# A nanobody against a Deinococcus rhodanese domain

The target is a rhodanese domain-containing protein from Deinococcus sp. Leaf326.

Target sequence: MPGLTLVDLRADDDRGAAPLIAPGARQVLTLTLDEIEDGTHGLTPAAGSMVVVCERGARSQLAARYLRADGLDAQAWPGGWDSFAAALKDS

Starting nanobody, numbered sequentially along the chain: QVQLVESGGGLVQPRGSLRLSCAASGFTGIILLMSWYRQAPGKEREMVSTIDIFGSATNYSDSVKGRFTISRDNAKNTVYLHMNSLKPEDTAVYYCNAHSLLTNPWGQGTQVTVSS

Predicted complex (target, then binder):
């Protein structure tokens, strides 16, 4: 099925305080930048198009670059969590 | 139907400028990101630039930073790529892409050719 895979890089505490809820998304995954850098993320092209979000935006940019280097279709949300959450809320 | 339509491509001399447009229509949900990608002959499609729904944050590939500017007109549901200081290596088909929660469509592309 089509749909966007969301990759949440935020630390456990931040995710617990503000969970990423996106019922229209294909899936929501939790990964760390380290897992993505090391190639231990387990993602394949079957995950489809991905948008990566982190608390402040910088880690997601690096993560998306690593995922694209692994041949995956990944983009970073250019802002941080607050703007991403606002975008989802306005939907 | 969800649709992305690119325009503005063409033939240009080195150090010239072009403005590409991508008009989005038929989306039932919010579009989180709009992006430009490009694909040169014999190469993989690569990310060029991305803009969020608010038009406030942008990303650029290293190869275009300082030369290309992405912008968005939410009233028209349209994204622009302002390309300055064009080089022969910018020659490619440029594709518009949208990321919404439900669908990630691509446009059909517009050819940009920078003569050598």
């Amino acid at each position: 099925m089509p749909g966007l895979t969301l990759v949440d890089l935020r630390a456990d505490d931040d995710r617990g305080a503000a969970p990423l809820i996106a019922p229209g998304a294909r899936q929501v995954l939790t990964l760390t930048l380290d897992e993505i850098e090391d190639g231990t993320h387990g993602l394949t092209p079957a995950a489809g198009s991905m948008v990566v979000v982190c608390e402040r935006g910088a880690r997601s940019q690096l993560a998306a670059r690593y995922l694209r280097a692994d041949g995956l279709d990944a983009q970073a949300w250019p802002g941080g969590w607050d703007s991403f959450a606002a975008a989802l809320k306005d939907s | 139907q969800v649709q992305l339509v690119e325009s503005g491509g063409g033939l240009v001399q080195p150090r010239g400028s072009l403005r590409l447009s991508c008009a989005a229509s038929g989306f039932t949900g919010i579009i989180l990101l709009m992006s430009w990608y490009r694909q040169a002959p014999g190469k993989e499609r690569e990310m060029v630039s991305t803009i969020d729904i608010f038009g406030s944050a942008t990303n650029y590939s290293d190869s275009v930073k300082g030369r290309f500017t992405i912008s968005r007109d939410n009233a028209k549901n349209t994204v622009y790529l302002h390309m300055n200081s064009l080089k022969p290596e910018d020659t490619a088909v440029y594709y518009c892409n949208a990321h919404s929660l439900l669908t990630n469509p691509w446009g059909q592309g517009t050819q940009v050719t920078v003569s050598s």

All structures and effects here are computed predictions, and none comes from an experiment.

## CDR2 and the target's P78

Candidate 1, F54->E + A57->G, outperforms the starting design in silico. In the binder's CDR2, F54 rests against target A86 and A87, whereas glutamate puts a negative charge near the target's acidic D90. Glycine at 57 gives up most of alanine's contact with target P78. Elsewhere, binder Y37 gains a hydrogen bond to target D73, and binder L32 leaves target W77. The local changes look unfavorable and do not explain the gain, but both mutations carry forward in what is now the current lead.

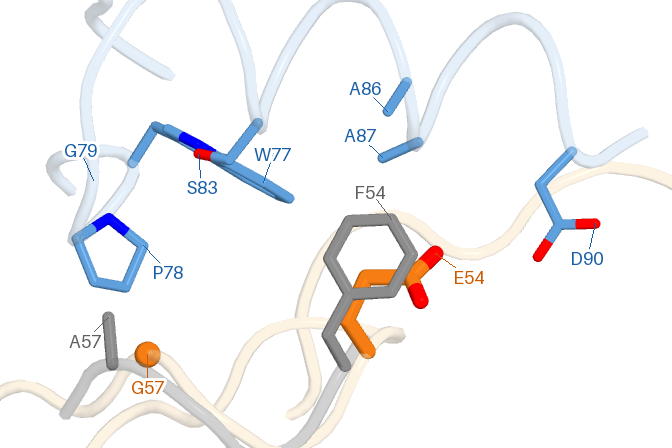
F54->E + A57->G near target P78, A86, A87 and D90, with old side chains in gray, new ones in orange and target residues in blue. The close-ups each come from a single predicted structure, whose polar contacts are dashed; the text counts only contacts that most of the models share.

## CDR3 at target L4, and the neighborhood of Q75

With candidate 2, S35->N + L101->V, the modelled interaction gets weaker. In the current lead, S35 of CDR1 only grazes target Q75. L101 of CDR3 makes a backbone hydrogen bond with target L4 and nestles against target L6, G24 and A25. The shorter, branched valine may fit that patch less well, but no reliable bound arrangement emerges to show it. We keep the lead.

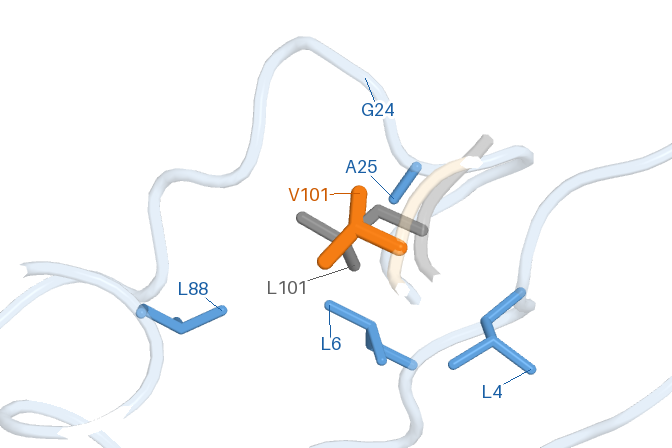
L101->V beside target L4, L6, G24, A25 and L88.

Candidate 3, L33->T + T50->A + L101->F, is predicted to weaken binding greatly. Binder L33 in CDR1 lies on target V51, W77 and P78, a hydrophobic surface that threonine would cover less fully. Alanine lacks the hydroxyl for binder T50's hydrogen bond to target Q75, and phenylalanine adds bulk at 101. The complex is too uncertain to apportion blame, and all three mutations are dropped.

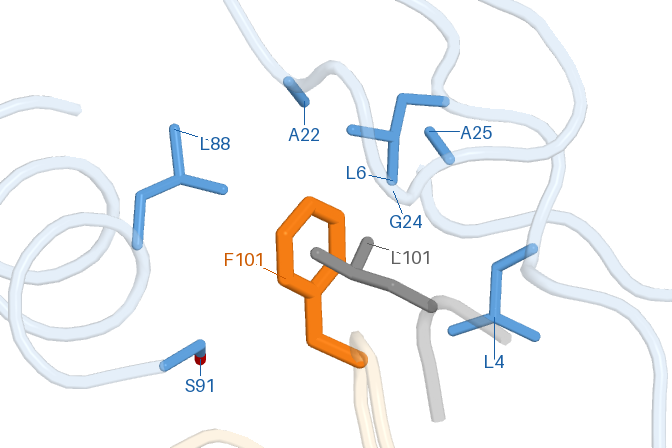
L101->F among target L4, L6, G24, A25 and L88.

Candidate 4, L101->F + N104->K, underperforms the current lead in silico by a wide margin. The aromatic ring returns at 101, and a long, charged lysine replaces the CDR3 asparagine that hydrogen-bonds to target S49. Either could unsettle this loop, though the model cannot place the binder dependably.

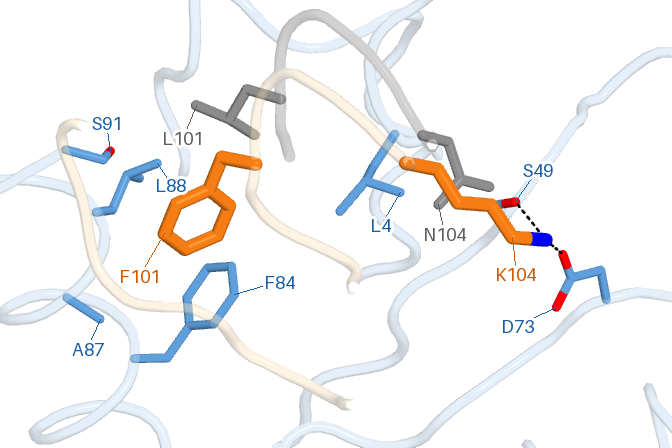
L101->F + N104->K near target L4, S49 and L88.

For candidate 5, H99->Q + S100->A + L101->M, the modelled interaction gets much weaker. In the lead's CDR3, H99 touches target L4, V51 and Q75, while S100 skims target G3 and L4. Methionine keeps position 101 hydrophobic but loses leucine's branched shape. With no trustworthy complex, the cause stays open and the lead stands.

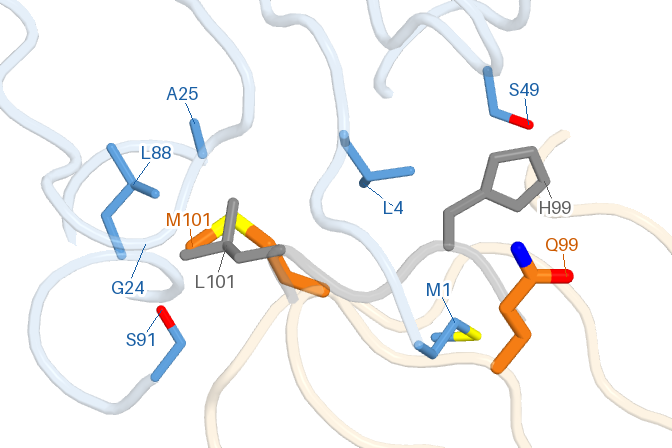
L101->M + H99->Q near target L4, G24, A25 and S49.

## CDR1 and CDR2, from target Q75 to D90

Candidate 6, T50->S + G57->R + T58->W, is predicted to diminish binding sharply. Serine keeps a hydroxyl that might reach target Q75, but binder positions 57 and 58, which just brush target P78, receive very large side chains. Crowding is plausible, although no clear binding mode is found. None of these mutations stays.

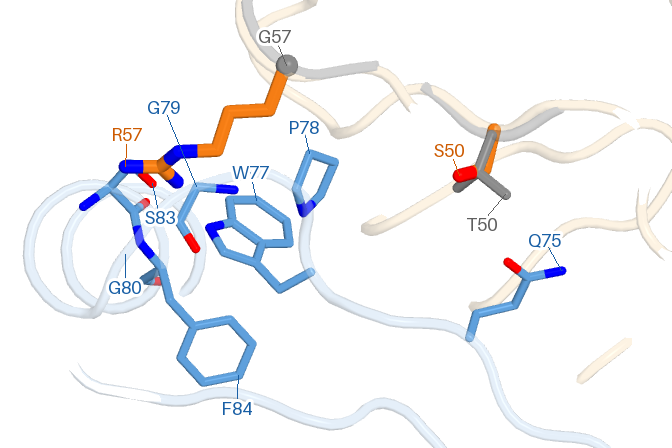
G57->R + T50->S laid onto the earlier design's pose, near target Q75, W77 and P78.

Candidate 7, I30->R + D52->N, is predicted to strengthen binding. Binder I30 in CDR1 simply leans on target S91. Arginine keeps that contact, forms a salt bridge with target D90 and hydrogen-bonds to the backbone of target A87. Binder N52 stays on target W77 and P78 and adds a hydrogen bond to the P78 backbone, which an amide can donate and a charged aspartate cannot. Binder S35 also gains a bond to target Q75, while the Y37 bond to target D73 disappears. Both mutations plausibly help, and this becomes the current lead.

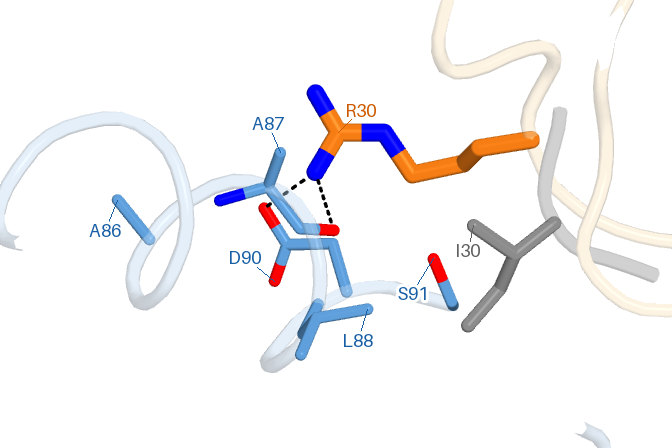
I30->R beside target A87, D90 and S91.

Candidate 8, R30->F + T50->I + I53->Y, heavily underperforms in silico. Hydrophobic replacements remove the salt bridge to target D90 and the hydrogen bond from position 50 to target Q75. Binder I53 only grazes target W77 and A87, and none of the new side chains holds a lasting contact. The binder shifts, and its S35 and Y37 lose their contacts with Q75. The lost polar links probably matter, and the lead is unchanged.

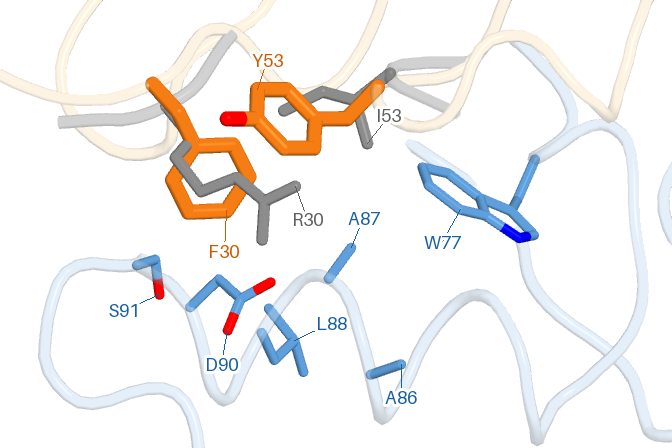
R30->F + I53->Y near target W77, A87, D90 and S91.

## Target L4, P78 and the surface between

G57->F + L101->V, candidate 9, is predicted to weaken binding severely. A ring replaces the binder's glycine beside target P78, and valine shortens the side chain lying against target G24, A25 and L88. Both positions have appeared in earlier setbacks, but without a credible complex we cannot separate their effects.

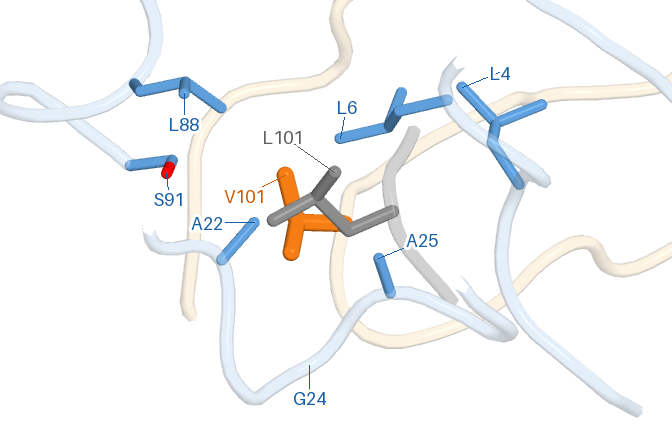
L101->V near target L4, G24, A25 and L88.

In candidate 10, N52->S + N59->R, the modelled interaction gets weaker. Binder S52 still touches target W77 and P78 but loses the bond to the P78 backbone. Binder R59 keeps asparagine's hydrogen bond to target Q61 and trades a backbone bond with target A76 for one with W77. CDR3 picks up contacts, but binder Y37 and T50 sit less closely on target Q75, and M47 leaves target R68. These losses may outweigh the gains, and the lead stays.

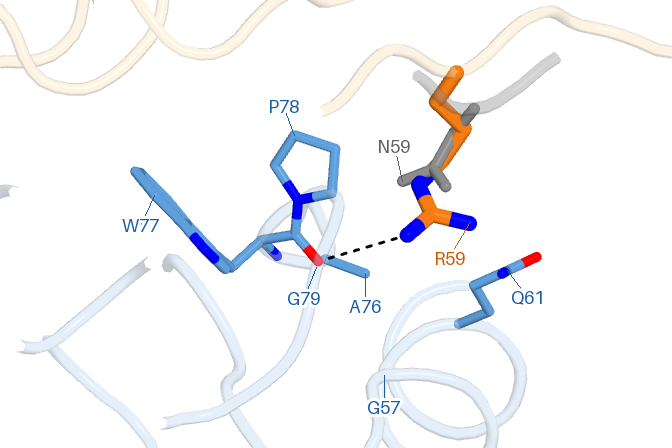
N59->R near target Q61, A76, W77 and P78.

Candidate 11, I53->S + H99->N, is predicted to boost binding substantially. Binder S53 skims target W77 and A87 just as isoleucine does, and N99 touches target L4 and V51 just as histidine does. Binder L102 even loses its contact with target G24. Smaller side chains may let the loops settle more easily, but the contacts do not account for so large a gain. This is the new current lead.

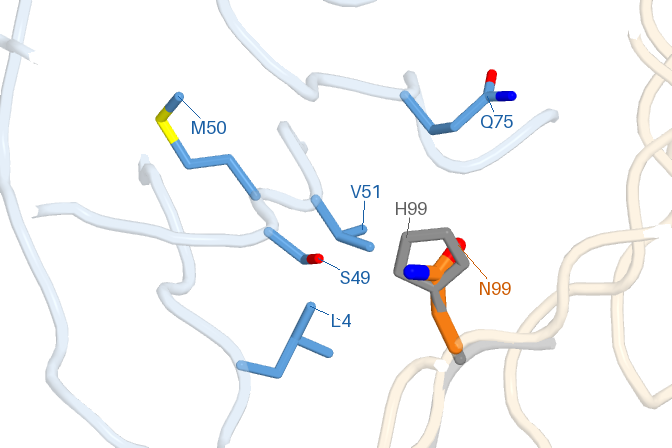
H99->N beside target L4, V51 and Q75.

With L32->H + I51->L + N104->H, candidate 12, the modelled interaction gets far weaker. The lead's L32 rests on target A87, its I51 grazes target P78, and its N104 touches target S49 and hydrogen-bonds to the backbone of target G3. Histidine rings may suit neither the nonpolar contact nor the backbone bond, though the predicted arrangement is too doubtful to tell.

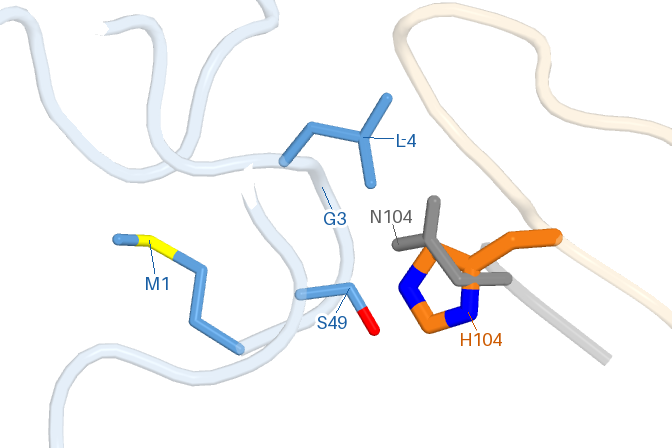
N104->H near target G3, L4 and S49.

Candidate 13, R30->E + L33->N, underperforms badly in silico. Glutamate would turn the attraction to target D90 into repulsion, and asparagine would put a polar group on target V51, W77 and P78. Both are chemically reasonable explanations, but the model offers no firm complex in which to check them.

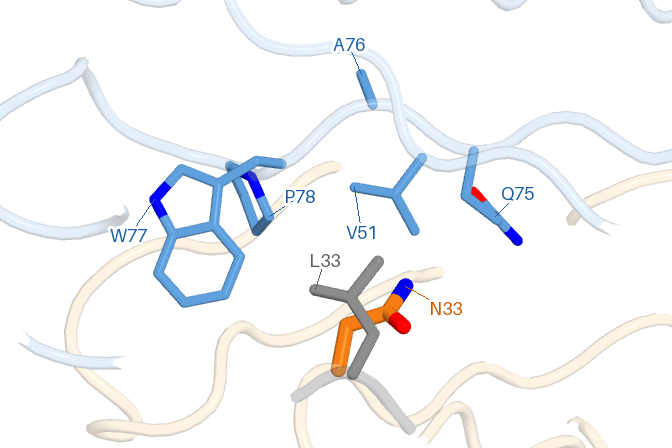
L33->N laid onto the earlier design's pose, beside target V51, W77 and P78.

Candidate 14, S35->R + N104->F, is predicted to diminish binding greatly. Both mutations replace small hydrogen-bonding side chains with large ones, at the binder's links to target Q75 and G3 respectively. Lost bonds or crowding could be responsible, but the binder's placement is unresolved. Candidate 11 remains the current lead.

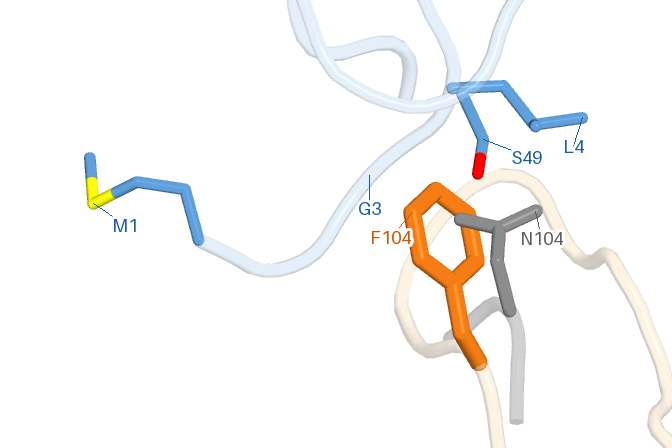
N104->F near target G3, L4 and S49.

## Target S83 and the residues around Q75

Candidate 15, I51->T + S56->D + N59->S, outperforms the current lead in silico. In CDR2, S56 has no stable partner, whereas D56 hydrogen-bonds to target S83. Binder E54 also settles against target W77 and A87, while position 51 still only grazes target P78. Serine at 59 gives up the bonds to target Q61 and the A76 backbone, so those appear dispensable here. The new contacts may compensate, and all three mutations carry forward.

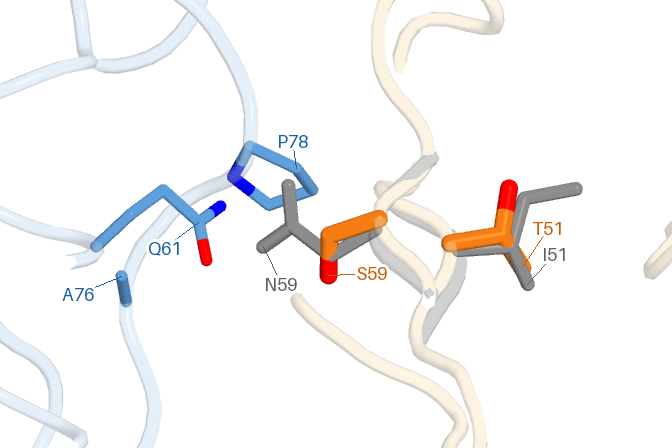
N59->S + I51->T near target Q61, A76 and P78.

Candidate 16, R30->Y + T50->S, is predicted to weaken binding considerably. Tyrosine lies against target A87, D90 and S91 but cannot form the salt bridge. Serine, despite its hydroxyl, loses the bond to target Q75 and the contact with target P78, perhaps because threonine's methyl group helps orient the side chain. Binder N97 gains a bond to Q75, but L33 leaves target V51 and D56 releases target S83. We keep the lead.

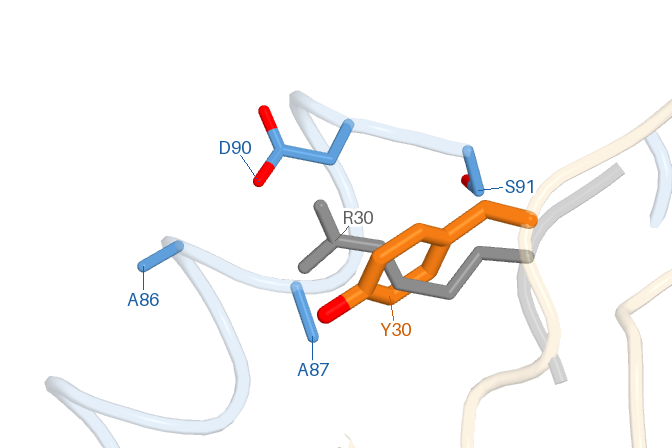
R30->Y beside target A87, D90 and S91.

The modelled interaction gets much weaker with candidate 17, L33->M + T50->N + L101->N. Flexible methionine replaces the binder leucine covering target V51, Q75, W77 and P78. Asparagine replaces both the threonine bonded to Q75 and the leucine against target G24, A25 and S91. Disturbing both hydrophobic contacts may be costly, though no convincing complex is available to confirm it.

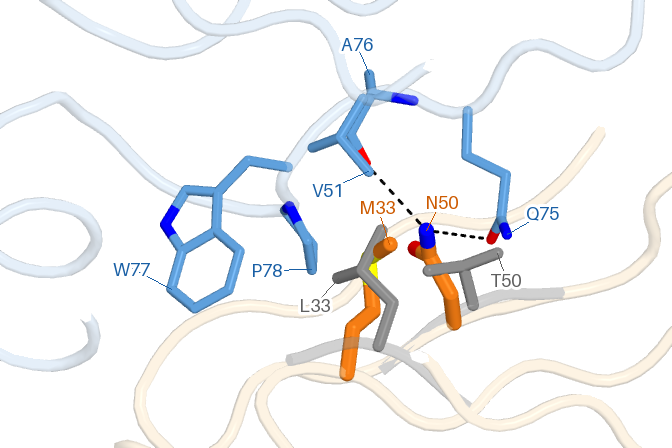
L33->M + T50->N near target V51, Q75, W77 and P78.

Candidate 18, T50->N + E54->N, performs about the same as the current lead in silico. Binder N50 retains the bond to target Q75 and the contact with P78, and adds a bond to the target's A76 backbone. Binder N54 stays on target W77, leaves A87 and hydrogen-bonds to S83. Target Q75 gains binder N97 and N99 as hydrogen-bond partners but loses Y37. Extra bonds bring no clear advantage, possibly because polar groups must shed water to form them, and the lead stays.

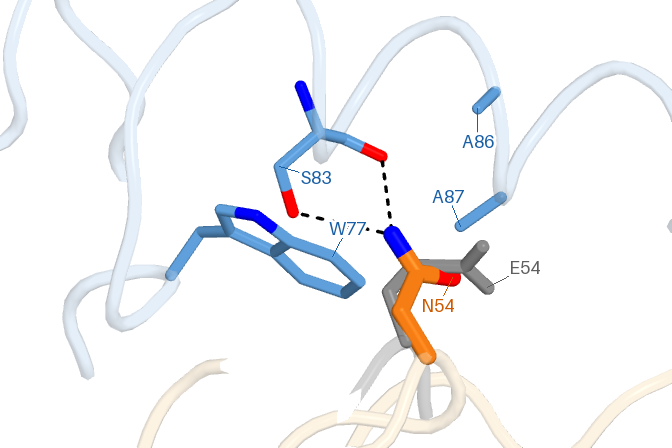
E54->N near target W77, S83 and A87.

## What this target asks of a binder

The best design is candidate 15, which far outperforms the start in silico and has a confidently modelled interface. It carries I30->R + I51->T + D52->N + I53->S + F54->E + S56->D + A57->G + N59->S + H99->N.

Final sequence: QVQLVESGGGLVQPRGSLRLSCAASGFTGRILLMSWYRQAPGKEREMVSTTNSEGDGTSYSDSVKGRFTISRDNAKNTVYLHMNSLKPEDTAVYYCNANSLLTNPWGQGTQVTVSS

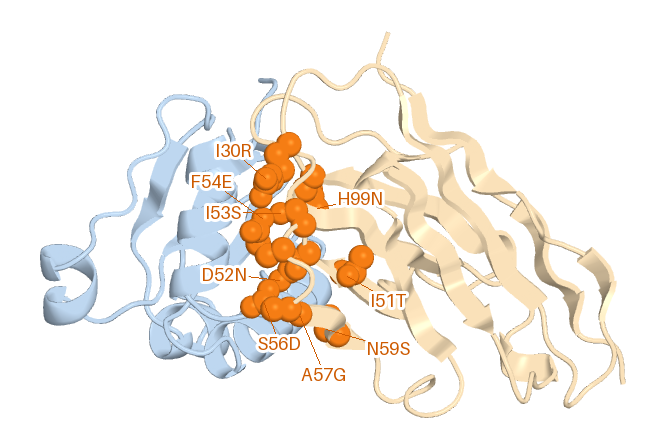
The whole final complex, with the target in pale blue, the binder in pale orange and side chains that differ from the start as orange spheres.

Mutations always come in groups here, so each preference is an inference. The predictions favor leucine at binder position 33, over target V51, W77 and P78, and at 101, beside target G24 and A25 with its backbone bonded to L4. They favor arginine at 30, opposite target D90.

Around these, compact polar side chains fare best. Binder S35, Y37 and T50 hydrogen-bond to target Q75, and asparagine can serve at 50, at least alongside N54. Binder N52 and N104 reach the target backbone at P78 and G3, and D56 reaches target S83. Serine at 53 with asparagine at 99 gives the largest predicted gain.

The predictions argue against replacing either leucine, removing the positive charge at 30, losing the bond from 50 to target Q75, or adding bulk at binder positions 35, 57 and 104.